The target was parvalbumin: MAITDFLAASDITSAINACQAKDSFSPKTFFATVGLSKKSPPEIEKVFRILDQDKSGFIEQDELQLFLQNFSKGARTLTAAETRAFMMAGDMDGDGKIGWEEFSNLVNSS

The starting nanobody, numbered sequentially along its chain, was: EVQLVESGGGLVQPGGSLTLSCAASGFTGSFLFMAWYRQAPGKKRELVAGIYYNGTAYYMDSVKGRFTISRDNAKNSVYLQMNSLRAEDTAVYYCAAVSPTEEGPQYWGQGTLVTVSS

Predicted starting complex, target first:
Amino acid sequence: MAITDFLAASDITSAINACQAKDSFSPKTFFATVGLSKKSPPEIEKVFRILDQDKSGFIEQDELQLFLQNFSKGARTLTAAETRAFMMAGDMDGDGKIGWEEFSNLVNSS
Amino acid sequence: EVQLVESGGGLVQPGGSLTLSCAASGFTGSFLFMAWYRQAPGKKRELVAGIYYNGTAYYMDSVKGRFTISRDNAKNSVYLQMNSLRAEDTAVYYCAAVSPTEEGPQYWGQGTLVTVSS
């Protein structure tokens, strides 16, 4: 299953365009724009499992740097600052990885 | 040299409030992300709240609705308003920030103690 099975192509385009500028990415804004924050928990989990490419149960720093490319193959890589901030925002227990519960928290509005 | 300095910690009764402040010096720009972490004795340091330059905020579940993070980008400062404090909020609170430079270094403050006790 591909992410485009769950998310509208126009929403993906909008989300990628909104964060084209270097250091303009933030997870909450991206998830809202791409339409993921409005999906049900099972749908969000399916996206998490697609992002967890090595099926370790966690999204790791290497996968975060390439995060946008999961949504659009031509998308830029995140900067080192964006990647570090993403890990810090998502890895609330400090284990160096983002698990399902942490990912769900990133997607949901606070 | 970048330095983060926390202030505002202290002793407070359960149900009380405190405002933590963190000011940066030695940095000529705006941090991409600023955050508050805490560490209670015998526990790992954990993210309490974080805030991006654009104002997007993140909170750990146990503080949602009680704590509010905010930032002043002109002052390179981040604040944590803590309301309805509980004994389990007792910890050393640390300020952290991520620079938008090429390597994206992170910086940490020395910490400020918050004690919630009757």
């Amino acid at each position: 299953m591909a992410i485009t099975d769950f998310l509208a192509a126009s929403d993906i385009t909008s989300a990628i365009n909104a964060c084209q500028a270097k250091d303009s990415f933030s997870p909450k804004t991206f998830f809202a724009t791409v339409g993921l924050s409005k999906k049900s928990p099972p749908e969000i989990e399916k996206v998490f499992r697609i992002l967890d490419q090595d099926k370790s149960g966690f999204i790791e720093q290497d996968e975060l740097q390439l995060f946008l490319q999961n949504f659009s193959k031509g998308a830029r890589t995140l900067t080192a600052a964006e990647t570090r901030a993403f890990m810090m925002a998502g890895d609330m227990d400090g284990d160096g990885k983002i698990g399902w519960e942490e990912f769900s928290n990133l997607v949901n509005s606070s | 040299e970048v330095q983060l300095v926390e202030s505002g910690g202290g002793l407070v009764q359960p149900g009380g409030s405190l405002t933590l402040s963190c000011a940066a010096s030695g940095f000529t720009g705006s941090f991409l992300f600023m955050a508050w972490y805490r560490q209670a004795p015998g526990k790992k340091r954990e993210l309490v709240a974080g805030i991006y330059y654009n104002g997007t905020a993140y909170y750990m579940d146990s503080v949602k609705g009680r704590f509010t993070i905010s930032r002043d980008n002109a002052k390179n400062s981040v604040y944590l308003q803590m309301n309805s404090l509980r004994a389990e909020d007792t910890a050393v609170y640390y300020c952290a920030a991520v620079s938008p430079t090429e390597e994206g270094p992170q910086y940490w403050g020395q910490g400020t103690l918050v004690t919630v006790s009757s």

All structures and binding effects here were predicted, and none were measured.

With serine in place of Asn54, threonine in place of Ala57 and glutamate in place of Gln106, the nanobody's engagement with the target likely faded. Thr57 gained a backbone hydrogen bond to target Lys28, and Glu106 still lay against target Arg84 and Met88. The shorter Ser54, however, lost asparagine's hydrogen bonds to target Ser26 and Thr29, plausibly the main cost. The starting design remained the parent sequence.

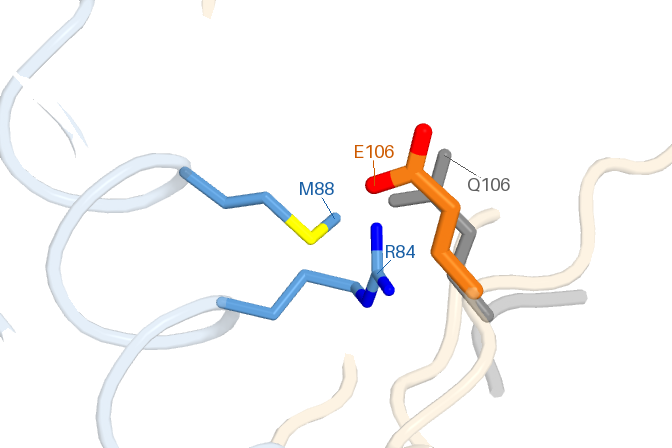
Glutamate in place of Gln106 beside target Arg84 and Met88, with the old side chain gray, the new one orange and target residues blue. Here and below, any dashes link polar atoms that lie close in one sampled model; some don't hold up in repeat predictions, and the text doesn't count them.

Next came aspartate in place of Tyr52 and isoleucine in place of Thr56, both in CDR2. Predicted affinity was sharply lowered, and no reliable complex emerged. Tyr52 had covered target Ser26, Pro27 and Ala85, where burying a charge would probably be costly, and isoleucine could not supply Thr56's hydrogen bond to target Thr29.

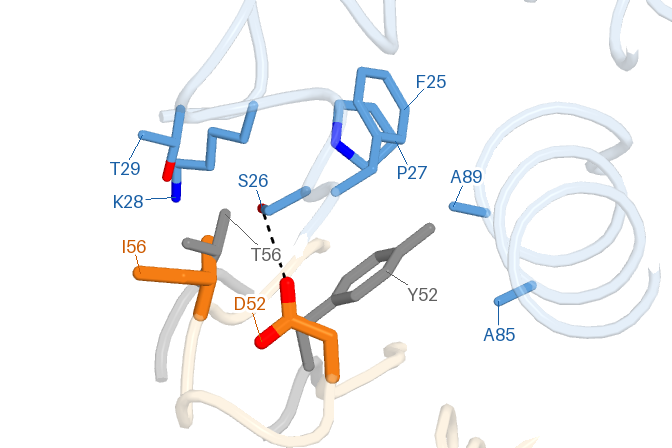
Aspartate in place of Tyr52 and isoleucine in place of Thr56, with target Pro27, Thr29 and Ala85.

With isoleucine in place of Leu32 and proline in place of Tyr59, modelled binding went far down, leaving the nanobody's placement uncertain. Leu32 in CDR1 had rested against target Ala81, Glu82 and Ala85. Tyr59 had made little contact, so proline may have acted by distorting its strand.

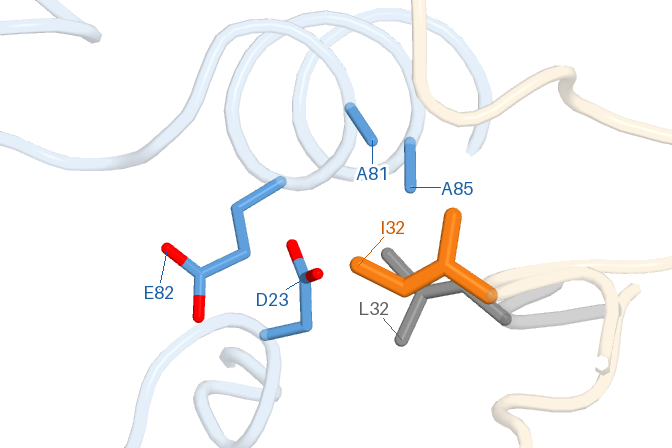
Isoleucine in place of Leu32, with target Ala81, Glu82 and Ala85.

The variant with phenylalanine in place of Tyr52, glutamine in place of Tyr53 and glutamate in place of Gln106 was predicted to bind more strongly than the parent sequence. Phe52 gave up hydrogen bonds to the backbone of target Ala85 and Phe86, but kept the ring's packing and added target Ala89. Glu106 formed a salt bridge with target Arg84, while position 53 had no lasting contact before or after. Either the ring or the charge pair could have helped, and all three changes were carried forward.

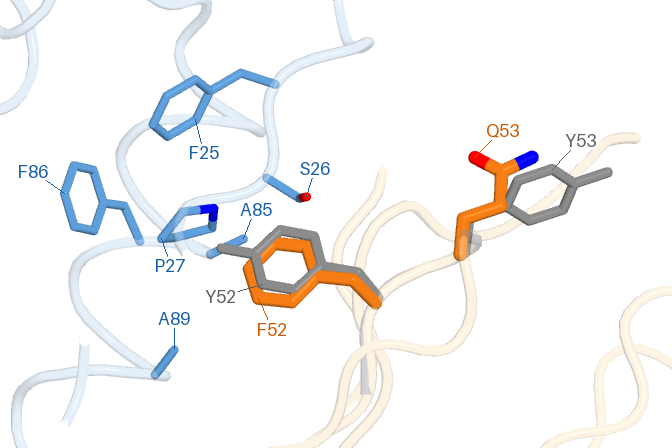
Phenylalanine in place of Tyr52 and glutamine in place of Tyr53, with target Pro27, Ala85 and Ala89.

For threonine in place of Tyr58, phenylalanine in place of Ala96 and tyrosine in place of Val98, the computed verdict was strongly destabilizing for binding, with no dependable structure. Tyr58 had spanned target Lys28, Ala89, Leu106 and Ser109, probably beyond threonine's reach. The two new CDR3 rings may also have crowded target Met88.

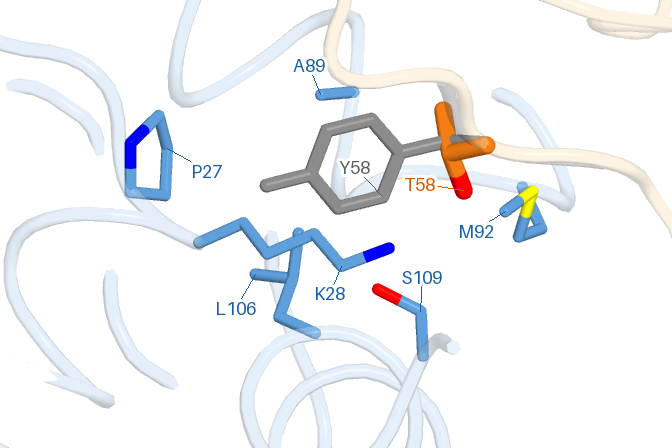
Threonine in place of Tyr58, overlaid on the earlier pose with target Lys28, Leu106 and Ser109.

After phenylalanine in place of Leu32, phenylalanine in place of Tyr58 and aspartate in place of Glu106, predicted binding moved steeply downward. Without a trustworthy complex, only the old contacts offered clues: the changes added bulk near target Ala81, removed the hydroxyl bonded to target Lys28's backbone, and shortened the acid reaching target Arg84.

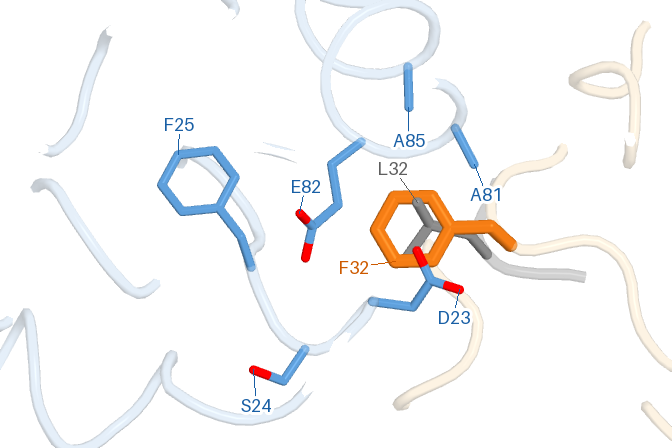
Phenylalanine in place of Leu32, with target Asp23, Ala81 and Glu82.

With proline in place of Leu32, tyrosine in place of Phe52 and serine in place of Gln53, engagement likely faded badly, and the binding geometry was unresolved. Tyrosine had fitted at 52 originally and Gln53 had no stable contact, so suspicion fell on proline, which could bend CDR1 away from the target helix.

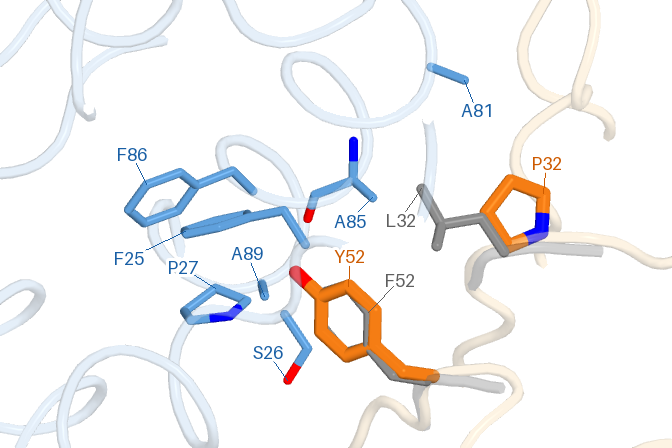
Tyrosine in place of Phe52 and proline in place of Leu32, with target Pro27, Ala81 and Ala85.

Another variant had leucine in place of Phe33, lysine in place of Asn54 and leucine in place of Val98. Its expected affinity was greatly lowered, with no convincing placement. Phe33 had covered target Ala85, Met88 and Ala89, and Val98 had met target Ala81 and Met88. Leucine may have fitted either spot poorly, and lysine was probably too long to reproduce Asn54's hydrogen bonds.

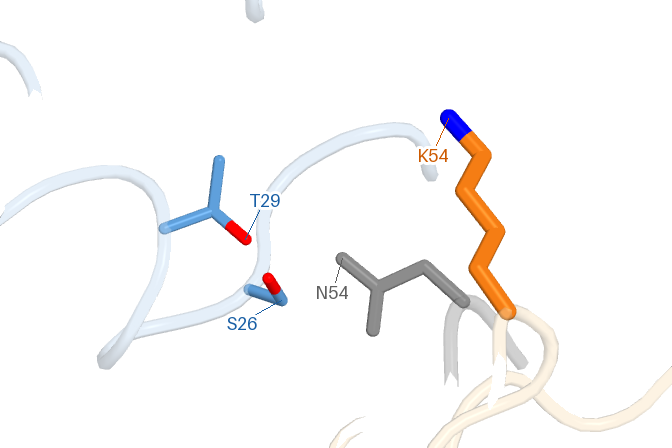
Lysine in place of Asn54, overlaid on the earlier pose with target Ser26 and Thr29.

With glutamine in place of Ala57 and methionine in place of Ala96, computed binding went down. Gln57 stayed peripheral. Binder Met96 and Trp108 now touched target Met88, but Val98 lost that contact and Tyr58 lost target Ala89, suggesting that the extra bulk displaced existing packing.

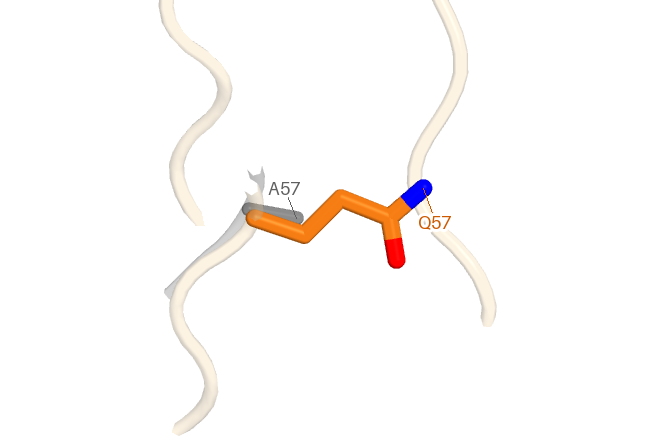
Glutamine in place of Ala57, with no target residue near enough to draw.

The variant with isoleucine in place of Ser99, glycine in place of Pro105 and valine in place of Glu106 was predicted to bind about as strongly as the parent sequence, which was retained. Positions 99 and 105 made little or no contact. Val106 traded the salt bridge for packing against target Arg84 and Met88, which may have compensated.

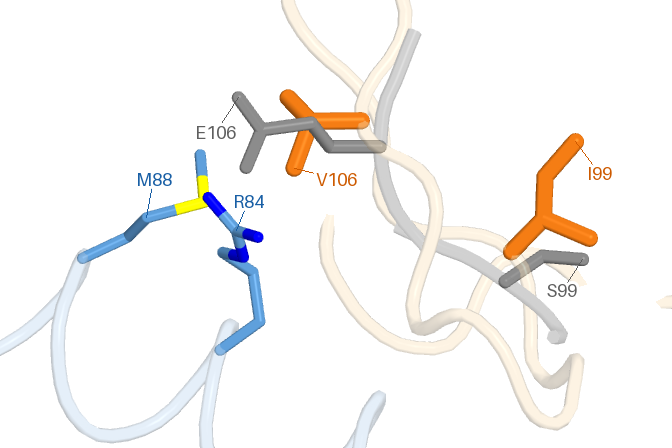
Valine in place of Glu106 and isoleucine in place of Ser99, with target Arg84 and Met88.

For methionine in place of Phe52, leucine in place of Val98 and aspartate in place of Glu106, the modelled verdict was heavily destabilizing for binding. The new contacts could not be determined. Flexible methionine may have been a poor substitute for a flat ring against target Pro27, although both other changes had also appeared in earlier steep losses.

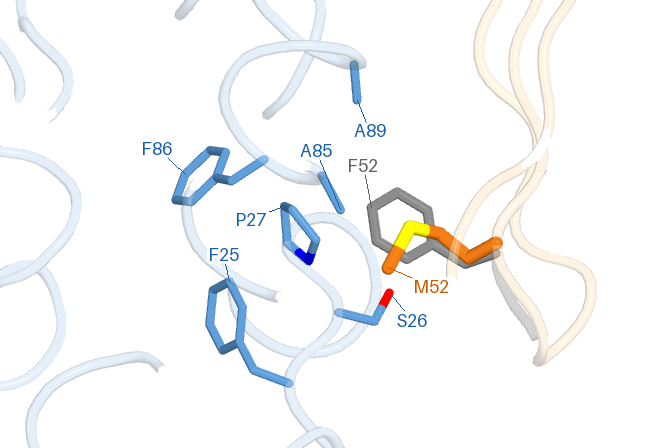
Methionine in place of Phe52, with target Pro27, Ala85 and Ala89.

After alanine in place of Ser99 and asparagine in place of Pro100, predicted binding moved upward. Position 99 still only grazed target Ala81, but Asn100 hydrogen-bonded to target Asp23, which proline had merely brushed. An amide donor suits a carboxylate, making this the likelier source of the gain. Both CDR3 changes entered the parent sequence.

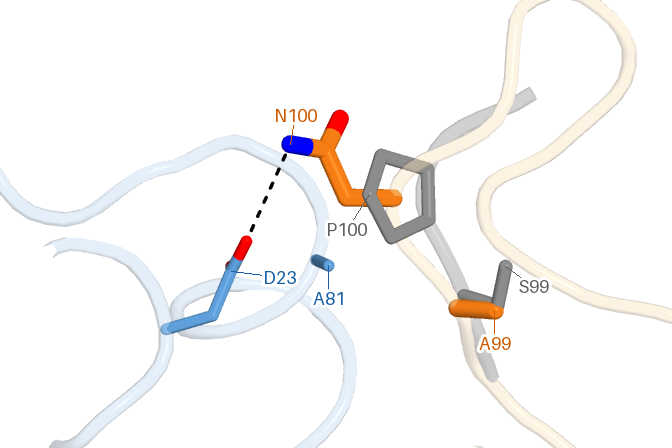
Asparagine in place of Pro100 and alanine in place of Ser99, with target Asp23 and Ala81.

With isoleucine in place of Leu32, tyrosine in place of Phe33 and tryptophan in place of Tyr58, engagement likely weakened greatly. Ile32 shifted from target Ala85 toward Asp23, and Tyr33 kept its neighbors but brought a hydroxyl to a nonpolar patch. Trp58 hydrogen-bonded to target Ser109 while losing target Lys28 and Ala89. Any of these could have contributed.

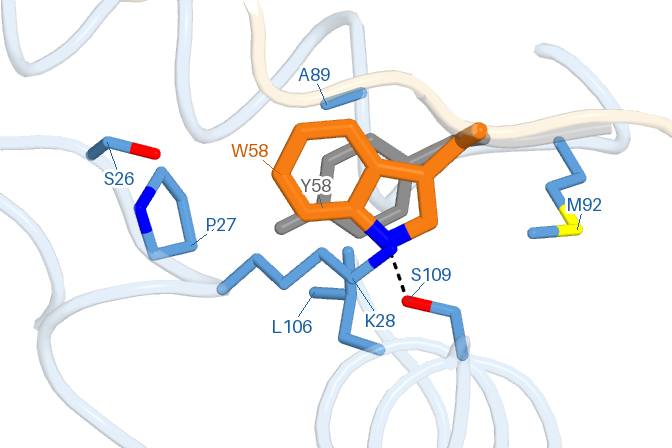
Tryptophan in place of Tyr58, with target Lys28, Leu106 and Ser109.

Then came valine in place of Phe33 and alanine in place of Tyr59, and computed affinity was much lower. Val33 reached only target Ala85, losing Met88 and Ala89, apparently too small for the patch. Tyr59 had hardly met the target, but neighboring Tyr58 now lost target Lys28, Leu106 and Ser109, suggesting a wider shift.

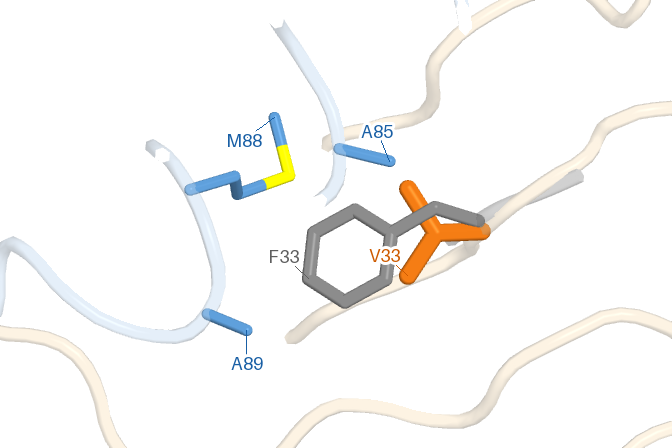
Valine in place of Phe33, with target Ala85, Met88 and Ala89.

With histidine in place of Gln53, threonine in place of Ala57 and aspartate in place of Pro105, modelled binding went up. His53 settled against target Asp23, which binder Ser30 and Leu32 now also contacted, and Thr57 made a backbone hydrogen bond to target Lys28. These gains apparently outweighed losing Pro105's packing against target Ala80, Ala81 and Arg84. All three changes were kept.

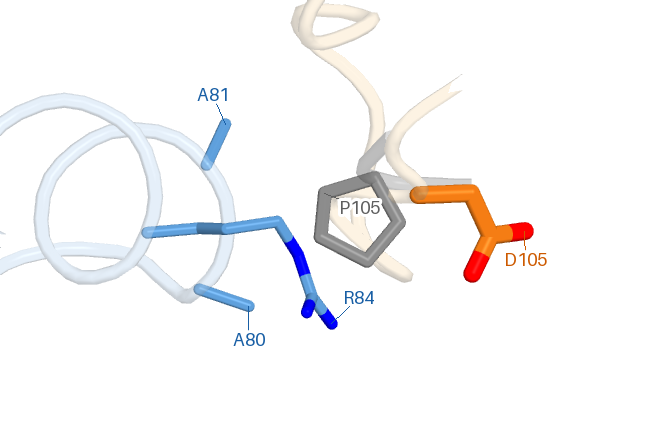
Aspartate in place of Pro105, with target Ala80, Ala81 and Arg84.

The variant with serine in place of His53, proline in place of Asn100 and proline in place of Glu103 was predicted to bind less strongly than the parent sequence. Ser53 no longer reached target Asp23, and Pro100 touched it but could not donate a hydrogen bond. Position 103 stayed marginal, so the thinner contacts around target Asp23 seemed the likeliest cause.

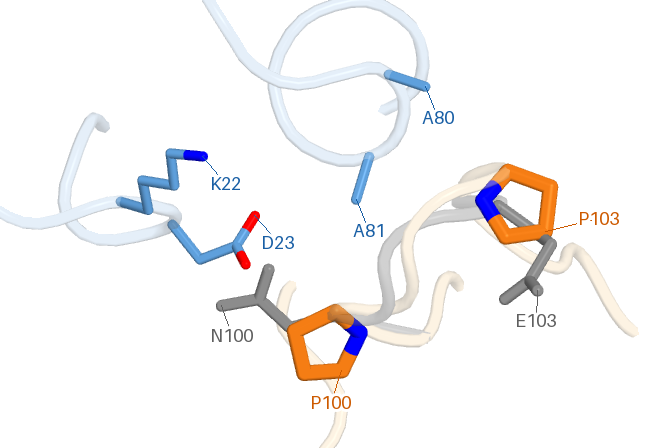
Proline in place of both Asn100 and Glu103, with target Lys22, Asp23 and Ala80.

The best design carried Phe52, His53, Thr57, Ala99, Asn100, Asp105 and Glu106, and was predicted to bind far better than the start: EVQLVESGGGLVQPGGSLTLSCAASGFTGSFLFMAWYRQAPGKKRELVAGIFHNGTTYYMDSVKGRFTISRDNAKNSVYLQMNSLRAEDTAVYYCAAVANTEEGDEYWGQGTLVTVSS

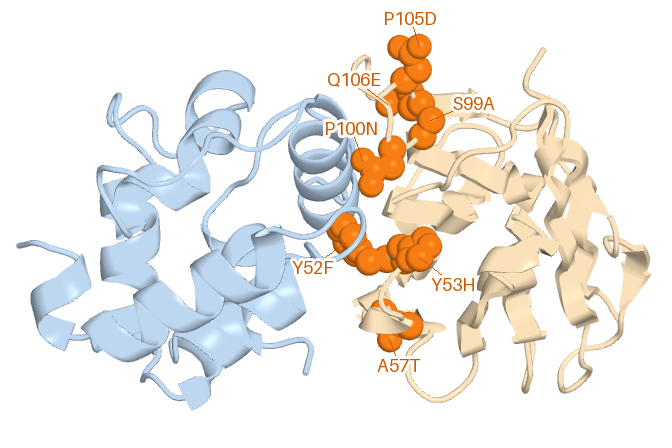
The whole final complex, with the target pale blue, the binder pale orange and side chains that differ from the start as orange spheres.

Overall, the predictions favored closely fitted nonpolar side chains over target Pro27, Ala81, Ala85, Met88 and Ala89: binder Leu32, Phe33, Phe52 and Val98, supported by framework Tyr37 and Leu47. Around that core, they favored Asn54 bonding to target Ser26 and Thr29, Thr57 and Tyr58 holding target Lys28, and His53 and Asn100 meeting target Asp23. Glu106 suited target Arg84, although valine was tolerated in one combination.

The predictions disfavored variants that resized or reshaped the core side chains, put a charge at 52, replaced Asn54 or Tyr58, enlarged Ala96, shortened Glu106 to aspartate, or placed proline at 32 or 59. Since every variant combined changes, these preferences for individual positions remained inferences.